Mutations in a minibinder against methylmalonyl-CoA/ethylmalonyl-CoA epimerase

The starting design was a helical minibinder of 74 residues, modelled against methylmalonyl-CoA/ethylmalonyl-CoA epimerase from Actinomycetes. Its third helix lay across the target's strands and loops, with its second helix alongside. All structures and binding outcomes here were computed, not measured.

Target sequence: MLKRIHHVAFAEESGAAVVRRLQEVFGLEVESEEAAPGFVERMLPVGDCWLQALEATDDGVVRRSIATRGPGLHHVAFEVEDLPAVLDRMARHGVELIDREPRIGGGGHRIAFAHPRSFGGVLVELVETSSETDR

Starting binder sequence: MSIEDQVLNLSRELLESGNVTEKERKSIENIYESVSEYKEKKENGELKETEEIRELSEFQKQMMLIRLRKIKRQ

A model of the two together, with the target as the first chain:
């Protein structure tokens, strides 16, 4: 049902102190660094998974997330093979879905989010992939 | 220029250039179709978005633009 963790995202204030700490302590590399309005995204590979580091640099979606949900863990994304089937199962188990139907995410895959109330305050994303190399 | 227009313009540019892999092409096509539909609904006043959905939609569109720019730079 869940294949693996696709990525774990965290949000931090300007200065990217957590990214620097991860690099200093664990030697993690920044695979990519991209600026957007109000934030910088850095992708740090860890095994078959990414850490998605979101640095709020001005007002925007990331700073608003920090203001409402705090810094630190932003969301966890799981890879699945059959997103509609997983969403149906989640609904049958009483999971509050933000996305009742799949939408397209930033990577061009079908995705859906569950409300953090259903997972102890953790925002859960499901990312549909069709094969091991479809990442 | 709106975020939607930026995503659509860059997607079209990449698809027309032919300098993308088959996997990238499929991802770009999915993005283009999704944002085209979103933009049409937004312009027609047909979006039904809670604040939570709007924030996630904006976040995903920013991610789309980031990914498209990475593909262009390859």
């Amino acid at each position: 049902m869940l294949k693996r963790i696709h990525h774990v995202a965290f949000a931090e204030e300007s200065g990217a102190a957590v990214v620097r700490r991860l690099q200093e302590v664990f030697g993690l590399e920044v695979e990519s660094e991209e600026a957007a309005p109000g934030f910088v995204e850095r992708m740090l590979p860890v095994g078959d998974c990414w850490l998605q580091a979101l640095e709020a640099t001005d007002d925007g979606v990331v700073r608003r997330s920090i203001a409402t949900r705090g810094p630190g863990l932003h969301h966890v994304a799981f890879e699945v093979e059959d997103l509609p089937a997983v969403l149906d199962r989640m609904a049958r188990h009483g999971v509050e879905l933000i996305d009742r139907e799949p939408r397209i995410g930033g990577g061009g895959h079908r995705i859906a989010f569950a409300h953090p109330r259903s997972f102890g305050g953790v925002l859960v994303e499901l990312v549909e992939t069709s094969s091991e190399t479809d990442r | 220029m709106s975020i939607e227009d930026q995503v659509l313009n860059l997607s079209r540019e990449l698809l027309e250039s032919g300098n993308v892999t088959e996997k990238e092409r499929k991802s770009i096509e999915n993005i283009y179709e999704s944002v085209s539909e979103y933009k049409e609904k937004k312009e027609n006043g047909e979006l039904k978005e809670t604040e939570e959905i709007r924030e996630l939609s904006e976040f995903q569109k920013q991610m789309m633009l980031i990914r498209l720019r990475k593909i262009k730079r390859q």

The binder's Leu56, Phe59 and Ile66 made nonpolar contacts along the third helix, amid salt bridges to the target's Glu34, Glu41 and Arg64. The second helix met the target around Ile104 to Gly108. Each mutant was made from the running best binder and compared with it.

The first mutant, with asparagine in place of Gln60, glycine in place of Gln62 and phenylalanine in place of Arg67, ranked better. Asn60 kept a hydrogen bond to the backbone of target Gly106 and added one to that of Ile104. Gly62 gave up packing against target Pro37 and Phe39. Phe67 traded a salt bridge with target Glu41 for contact with Gly106 and Gly107, whose exposed backbone may suit a flat ring. No single mutation could be credited, and all three were carried forward.

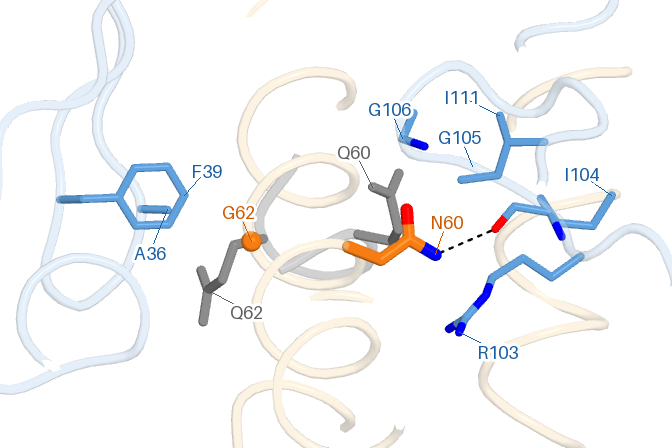
Asparagine in place of Gln60 and glycine in place of Gln62, near target Phe39, Ile104 and Gly106, with old side chains gray, new ones orange and target residues blue. The close-ups each come from a single predicted structure, whose polar contacts are dashed; the text goes by what most predictions agree on, which may be fewer bonds.

Valine in place of Ser34, glutamate in place of Arg54 and glutamate in place of Ile66 were together predicted to bind far worse. Val34 still touched target Ile104, and position 54 had no lasting contact either way. Glu66 lost isoleucine's packing on target Ala35 and Phe39 and brought a negative charge close to Glu41, making repulsion a plausible cause.

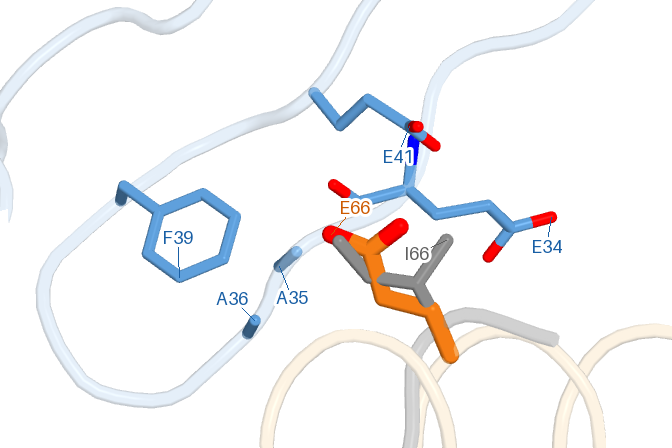
Glutamate in place of Ile66, with target Glu34, Phe39 and Glu41.

With aspartate in place of Ser27, aspartate in place of Glu58 and glutamate in place of Phe59, the modelled interaction got much weaker. Asp27 lost a hydrogen bond to the backbone of target Gly107, while Asp58 kept the salt bridge to target Arg64. Glu59 hydrogen-bonded to target His74 but abandoned the ring's contacts with Phe39, Leu54 and His75. A charge probably suited this largely nonpolar pocket poorly.

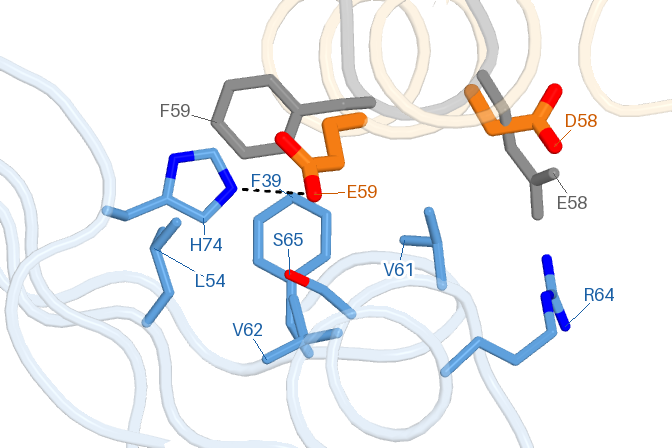
Glutamate in place of Phe59 and aspartate in place of Glu58, with target Phe39, Leu54, Arg64 and His74.

Glycine in place of Lys23 ranked about the same. It removed a salt bridge to Asp134, near the end of the target chain, suggesting that this pairing contributed little.

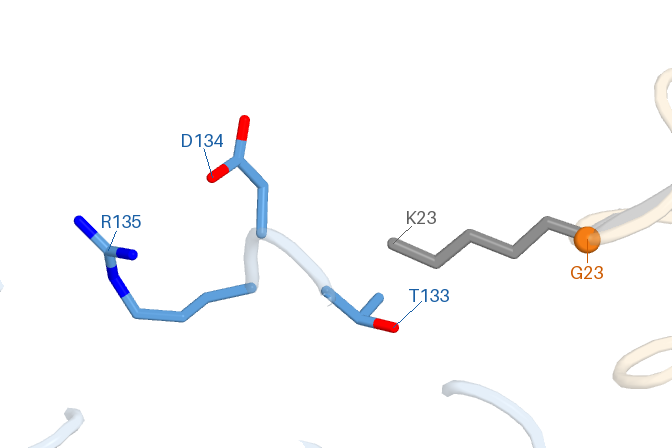
Glycine in place of Lys23, with target Thr133 and Asp134.

Methionine in place of Glu58, histidine in place of Phe67 and histidine in place of Arg69 left predicted binding essentially unchanged. Met58 stayed against target Val61 without the salt bridge to Arg64, and His67 covered the same target glycines as phenylalanine had. His69 only grazed target Glu34 and Ala35, losing a hydrogen bond to the latter's backbone. Both lost polar contacts seemed dispensable, unless the mutations offset one another.

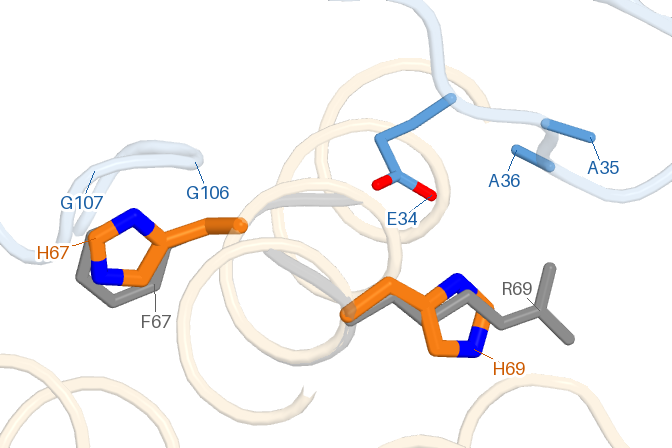
Histidine in place of Phe67 and of Arg69, with target Glu34, Ala35, Gly106 and Gly107.

Leucine in place of Asn30 was not expected to alter affinity appreciably. It kept the contact with target Ile104 but lost the packing and backbone hydrogen bond at Gly108, which apparently mattered little.

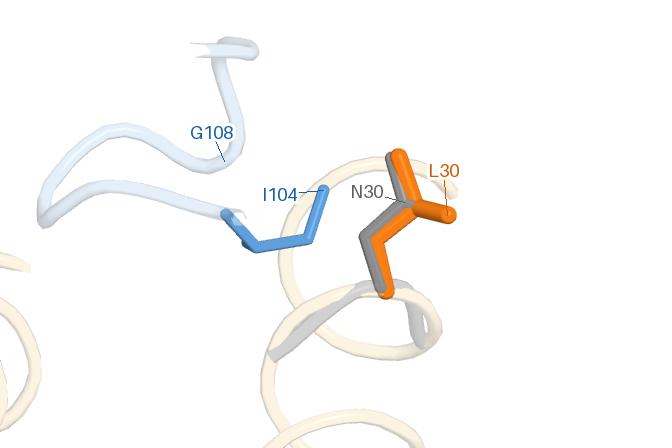
Leucine in place of Asn30, with target Ile104 and Gly108.

Tyrosine in place of Glu52 was predicted to diminish binding sharply. The glutamate had rested against target His115 and hydrogen-bonded to it. The mutant could not be placed reliably on the target, so crowding by the larger ring was only a guess.

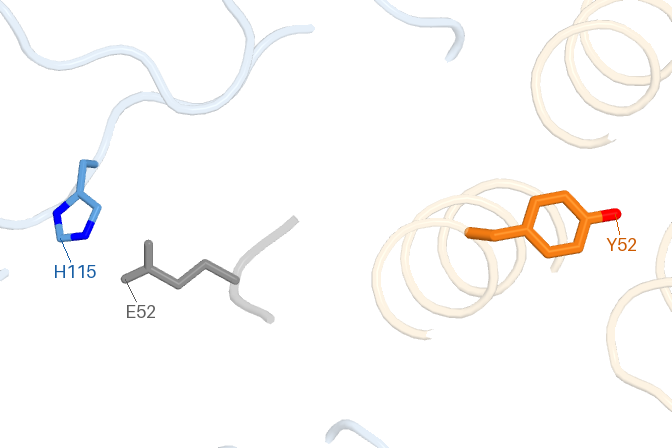
Tyrosine in place of Glu52, overlaid on the earlier design's pose beside target His115.

Isoleucine in place of Met63 made no real difference to the ranking. It stayed against target Phe39 and exchanged contact with Glu41 for Gly106, so either nonpolar shape appeared to fit.

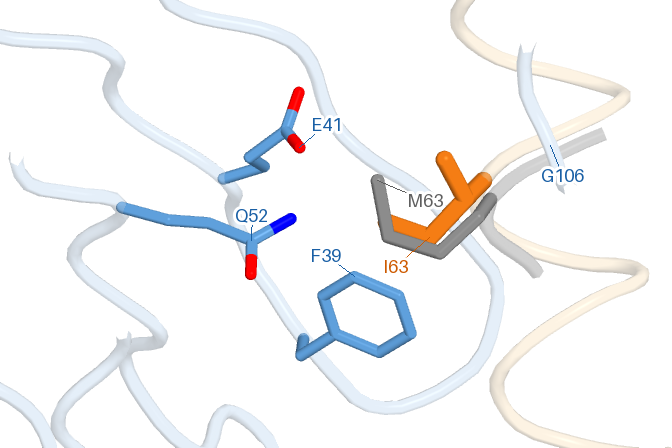
Isoleucine in place of Met63, with target Phe39, Glu41 and Gly106.

A mutant with proline in place of Ser57, glutamate in place of Asn60 and arginine in place of Phe67 ranked far worse. Pro57 lost the hydrogen bond to target Arg103, and proline also tends to distort helices. Glu60 still bonded to the backbone of target Gly106, but no longer to Ile104, and sat near the like charge of Glu125. Arg67 made only faint contact with the target's glycine loop. Any of these could have contributed.

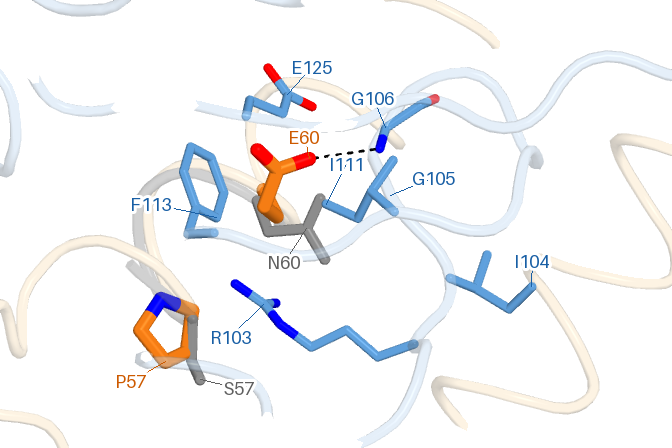
Glutamate in place of Asn60 and proline in place of Ser57, with target Arg103, Gly106 and Glu125.

Aspartate in place of Glu58, this time alone, was predicted to bind about as well. The shorter side chain scarcely reached target Val61 and Arg64, and the salt bridge disappeared. This pointed to Asp27 or Glu59 as the likelier trouble in the earlier mutant containing Asp58.

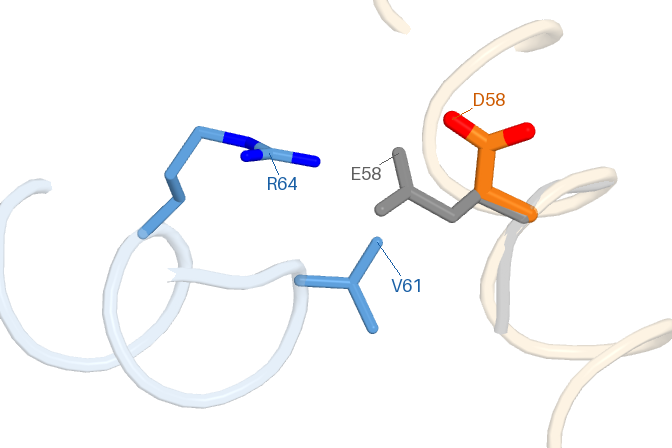
Aspartate in place of Glu58, with target Val61 and Arg64.

With glutamine in place of Glu52, the modelled interaction held steady. Glutamine preserved the hydrogen bond to target His115 and also touched Ile98. Taken with the tyrosine result, this suggested that size and shape mattered more here than charge.

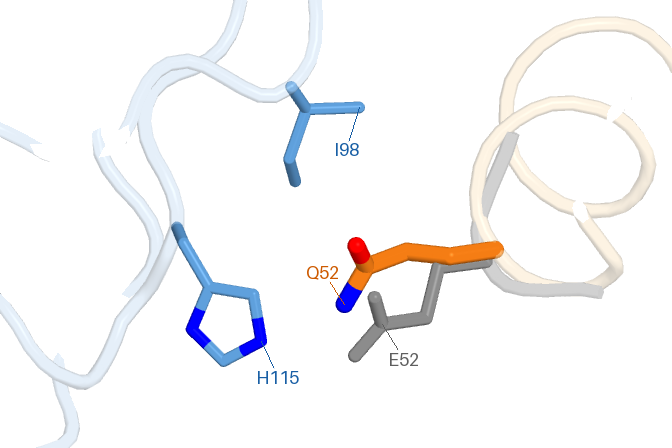
Glutamine in place of Glu52, with target Ile98 and His115.

Tyrosine in place of Ile66 was expected to reduce affinity greatly. The ring left target Ala35, Ala36 and Phe39, reaching toward Glu33 and Met43 and hydrogen-bonding to Ser32. The binder's Lys70 meanwhile lost its own bond to Ser32 and its salt bridge to target Glu41. The bulkier residue seemed to fit poorly and disrupt its neighbor.

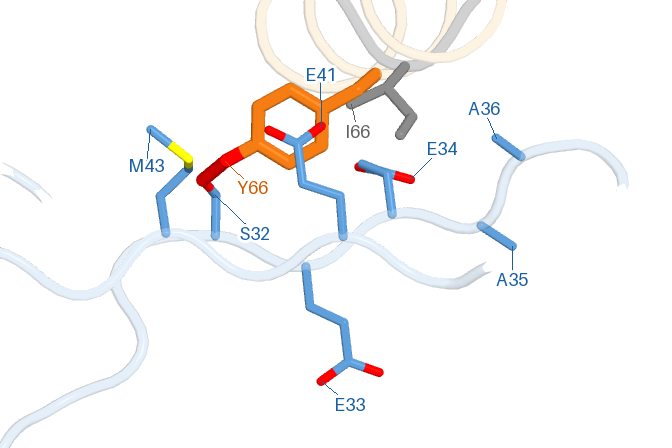
Tyrosine in place of Ile66, with target Ser32, Glu34, Glu41 and Met43.

Glutamine in place of Ile53 was predicted to boost binding. Isoleucine had only brushed target Ile98 and Arg103, whereas glutamine hydrogen-bonded to the Ile98 backbone, and the binder's Glu52 gained packing on Ile98 too. A longer polar side chain probably made better use of this loop. The mutant became the running best.

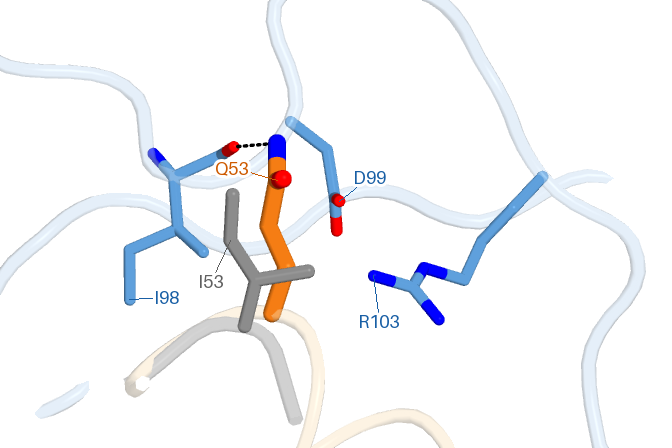
Glutamine in place of Ile53, with target Ile98, Asp99 and Arg103.

Serine in place of Asn60 ranked level with the running best. It lost the hydrogen bonds to the backbone of target Ile104 and Gly106 and made only marginal contact, so those bonds appeared not to be essential.

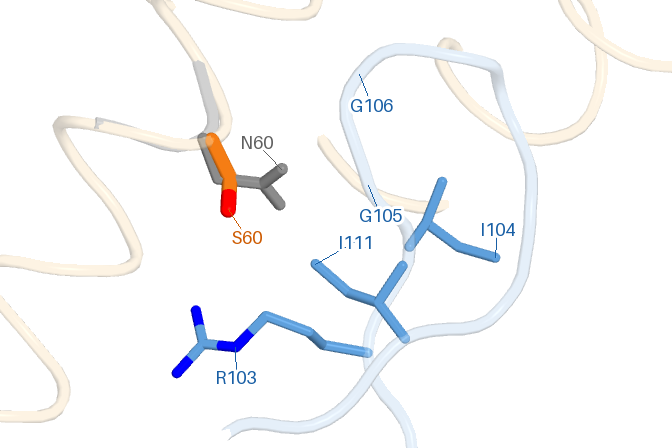
Serine in place of Asn60, with target Ile104, Gly105 and Gly106.

Aspartate in place of Ser27, leucine in place of Glu58 and leucine in place of Ile66 were jointly predicted to bind much worse. The original residues had bonded to target Gly107, paired with Arg64 and packed around Phe39, respectively. No dependable binding arrangement emerged, so contacts could not explain the loss. Position 58 had tolerated other mutations, leaving Asp27 and Leu66 as the stronger suspects.

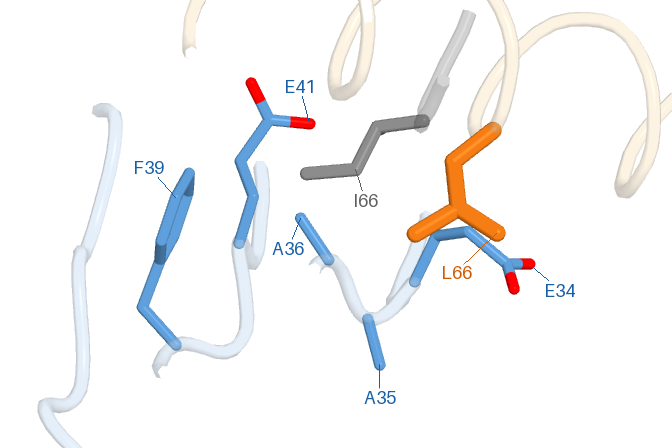
Leucine in place of Ile66, overlaid on the earlier design's pose near target Glu34, Phe39 and Glu41.

Lysine in place of Phe59, asparagine in place of Gly62 and lysine in place of Arg73 made the modelled interaction weaker. Asn62 packed against target Ala36 and Phe39, and Lys73 preserved the salt bridge to Glu34. Lys59 touched target Val61 and His74 but lost Phe39, Leu54 and His75. As with glutamate here, losing the ring was a likely cause, though it was never tested alone.

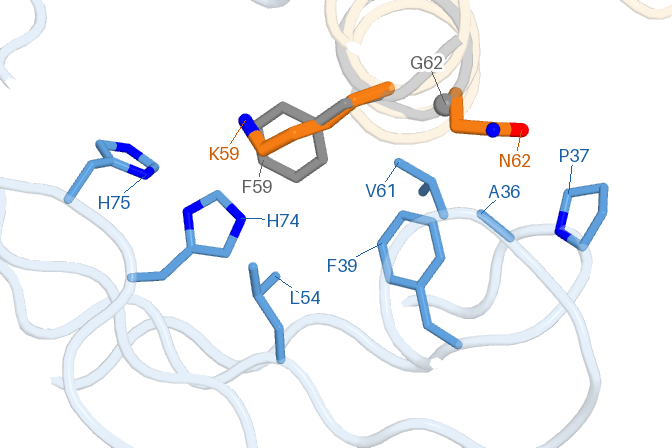
Lysine in place of Phe59 and asparagine in place of Gly62, with target Ala36, Phe39, Leu54 and His74.

The best design overall carried glutamine in place of Ile53, asparagine in place of Gln60, glycine in place of Gln62 and phenylalanine in place of Arg67. It ranked better than the start, with a confidently predicted interface.

Final binder sequence: MSIEDQVLNLSRELLESGNVTEKERKSIENIYESVSEYKEKKENGELKETEEQRELSEFNKGMMLIFLRKIKRQ

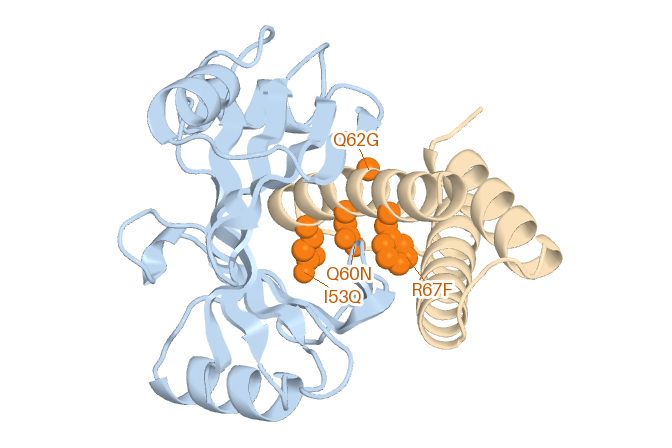
The final complex, with the target pale blue, the binder pale orange and side chains that differ from the start as orange spheres.

Against this target, the predictions favored a nonpolar core on the binder's third helix: Phe59 in the pocket formed by target Phe39, Leu54, Val61 and His75, and Ile66 against target Ala35, Ala36 and Phe39. They also favored glutamine at binder position 53, reaching the backbone of target Ile98, and glutamate or glutamine at 52. A small neutral residue at 60, glycine at 62 and a ring at 67 over the target's glycine loop worked well as a set. Binder positions 23, 30, 58 and 63 tolerated change.

The predictions most clearly disfavored tyrosine at binder positions 52 and 66. On evidence from combined mutations only, they also argued against either charge at 59, aspartate at 27, proline at 57, leucine at 66, and glutamate at 60 or 66, where it approached the target's own glutamates.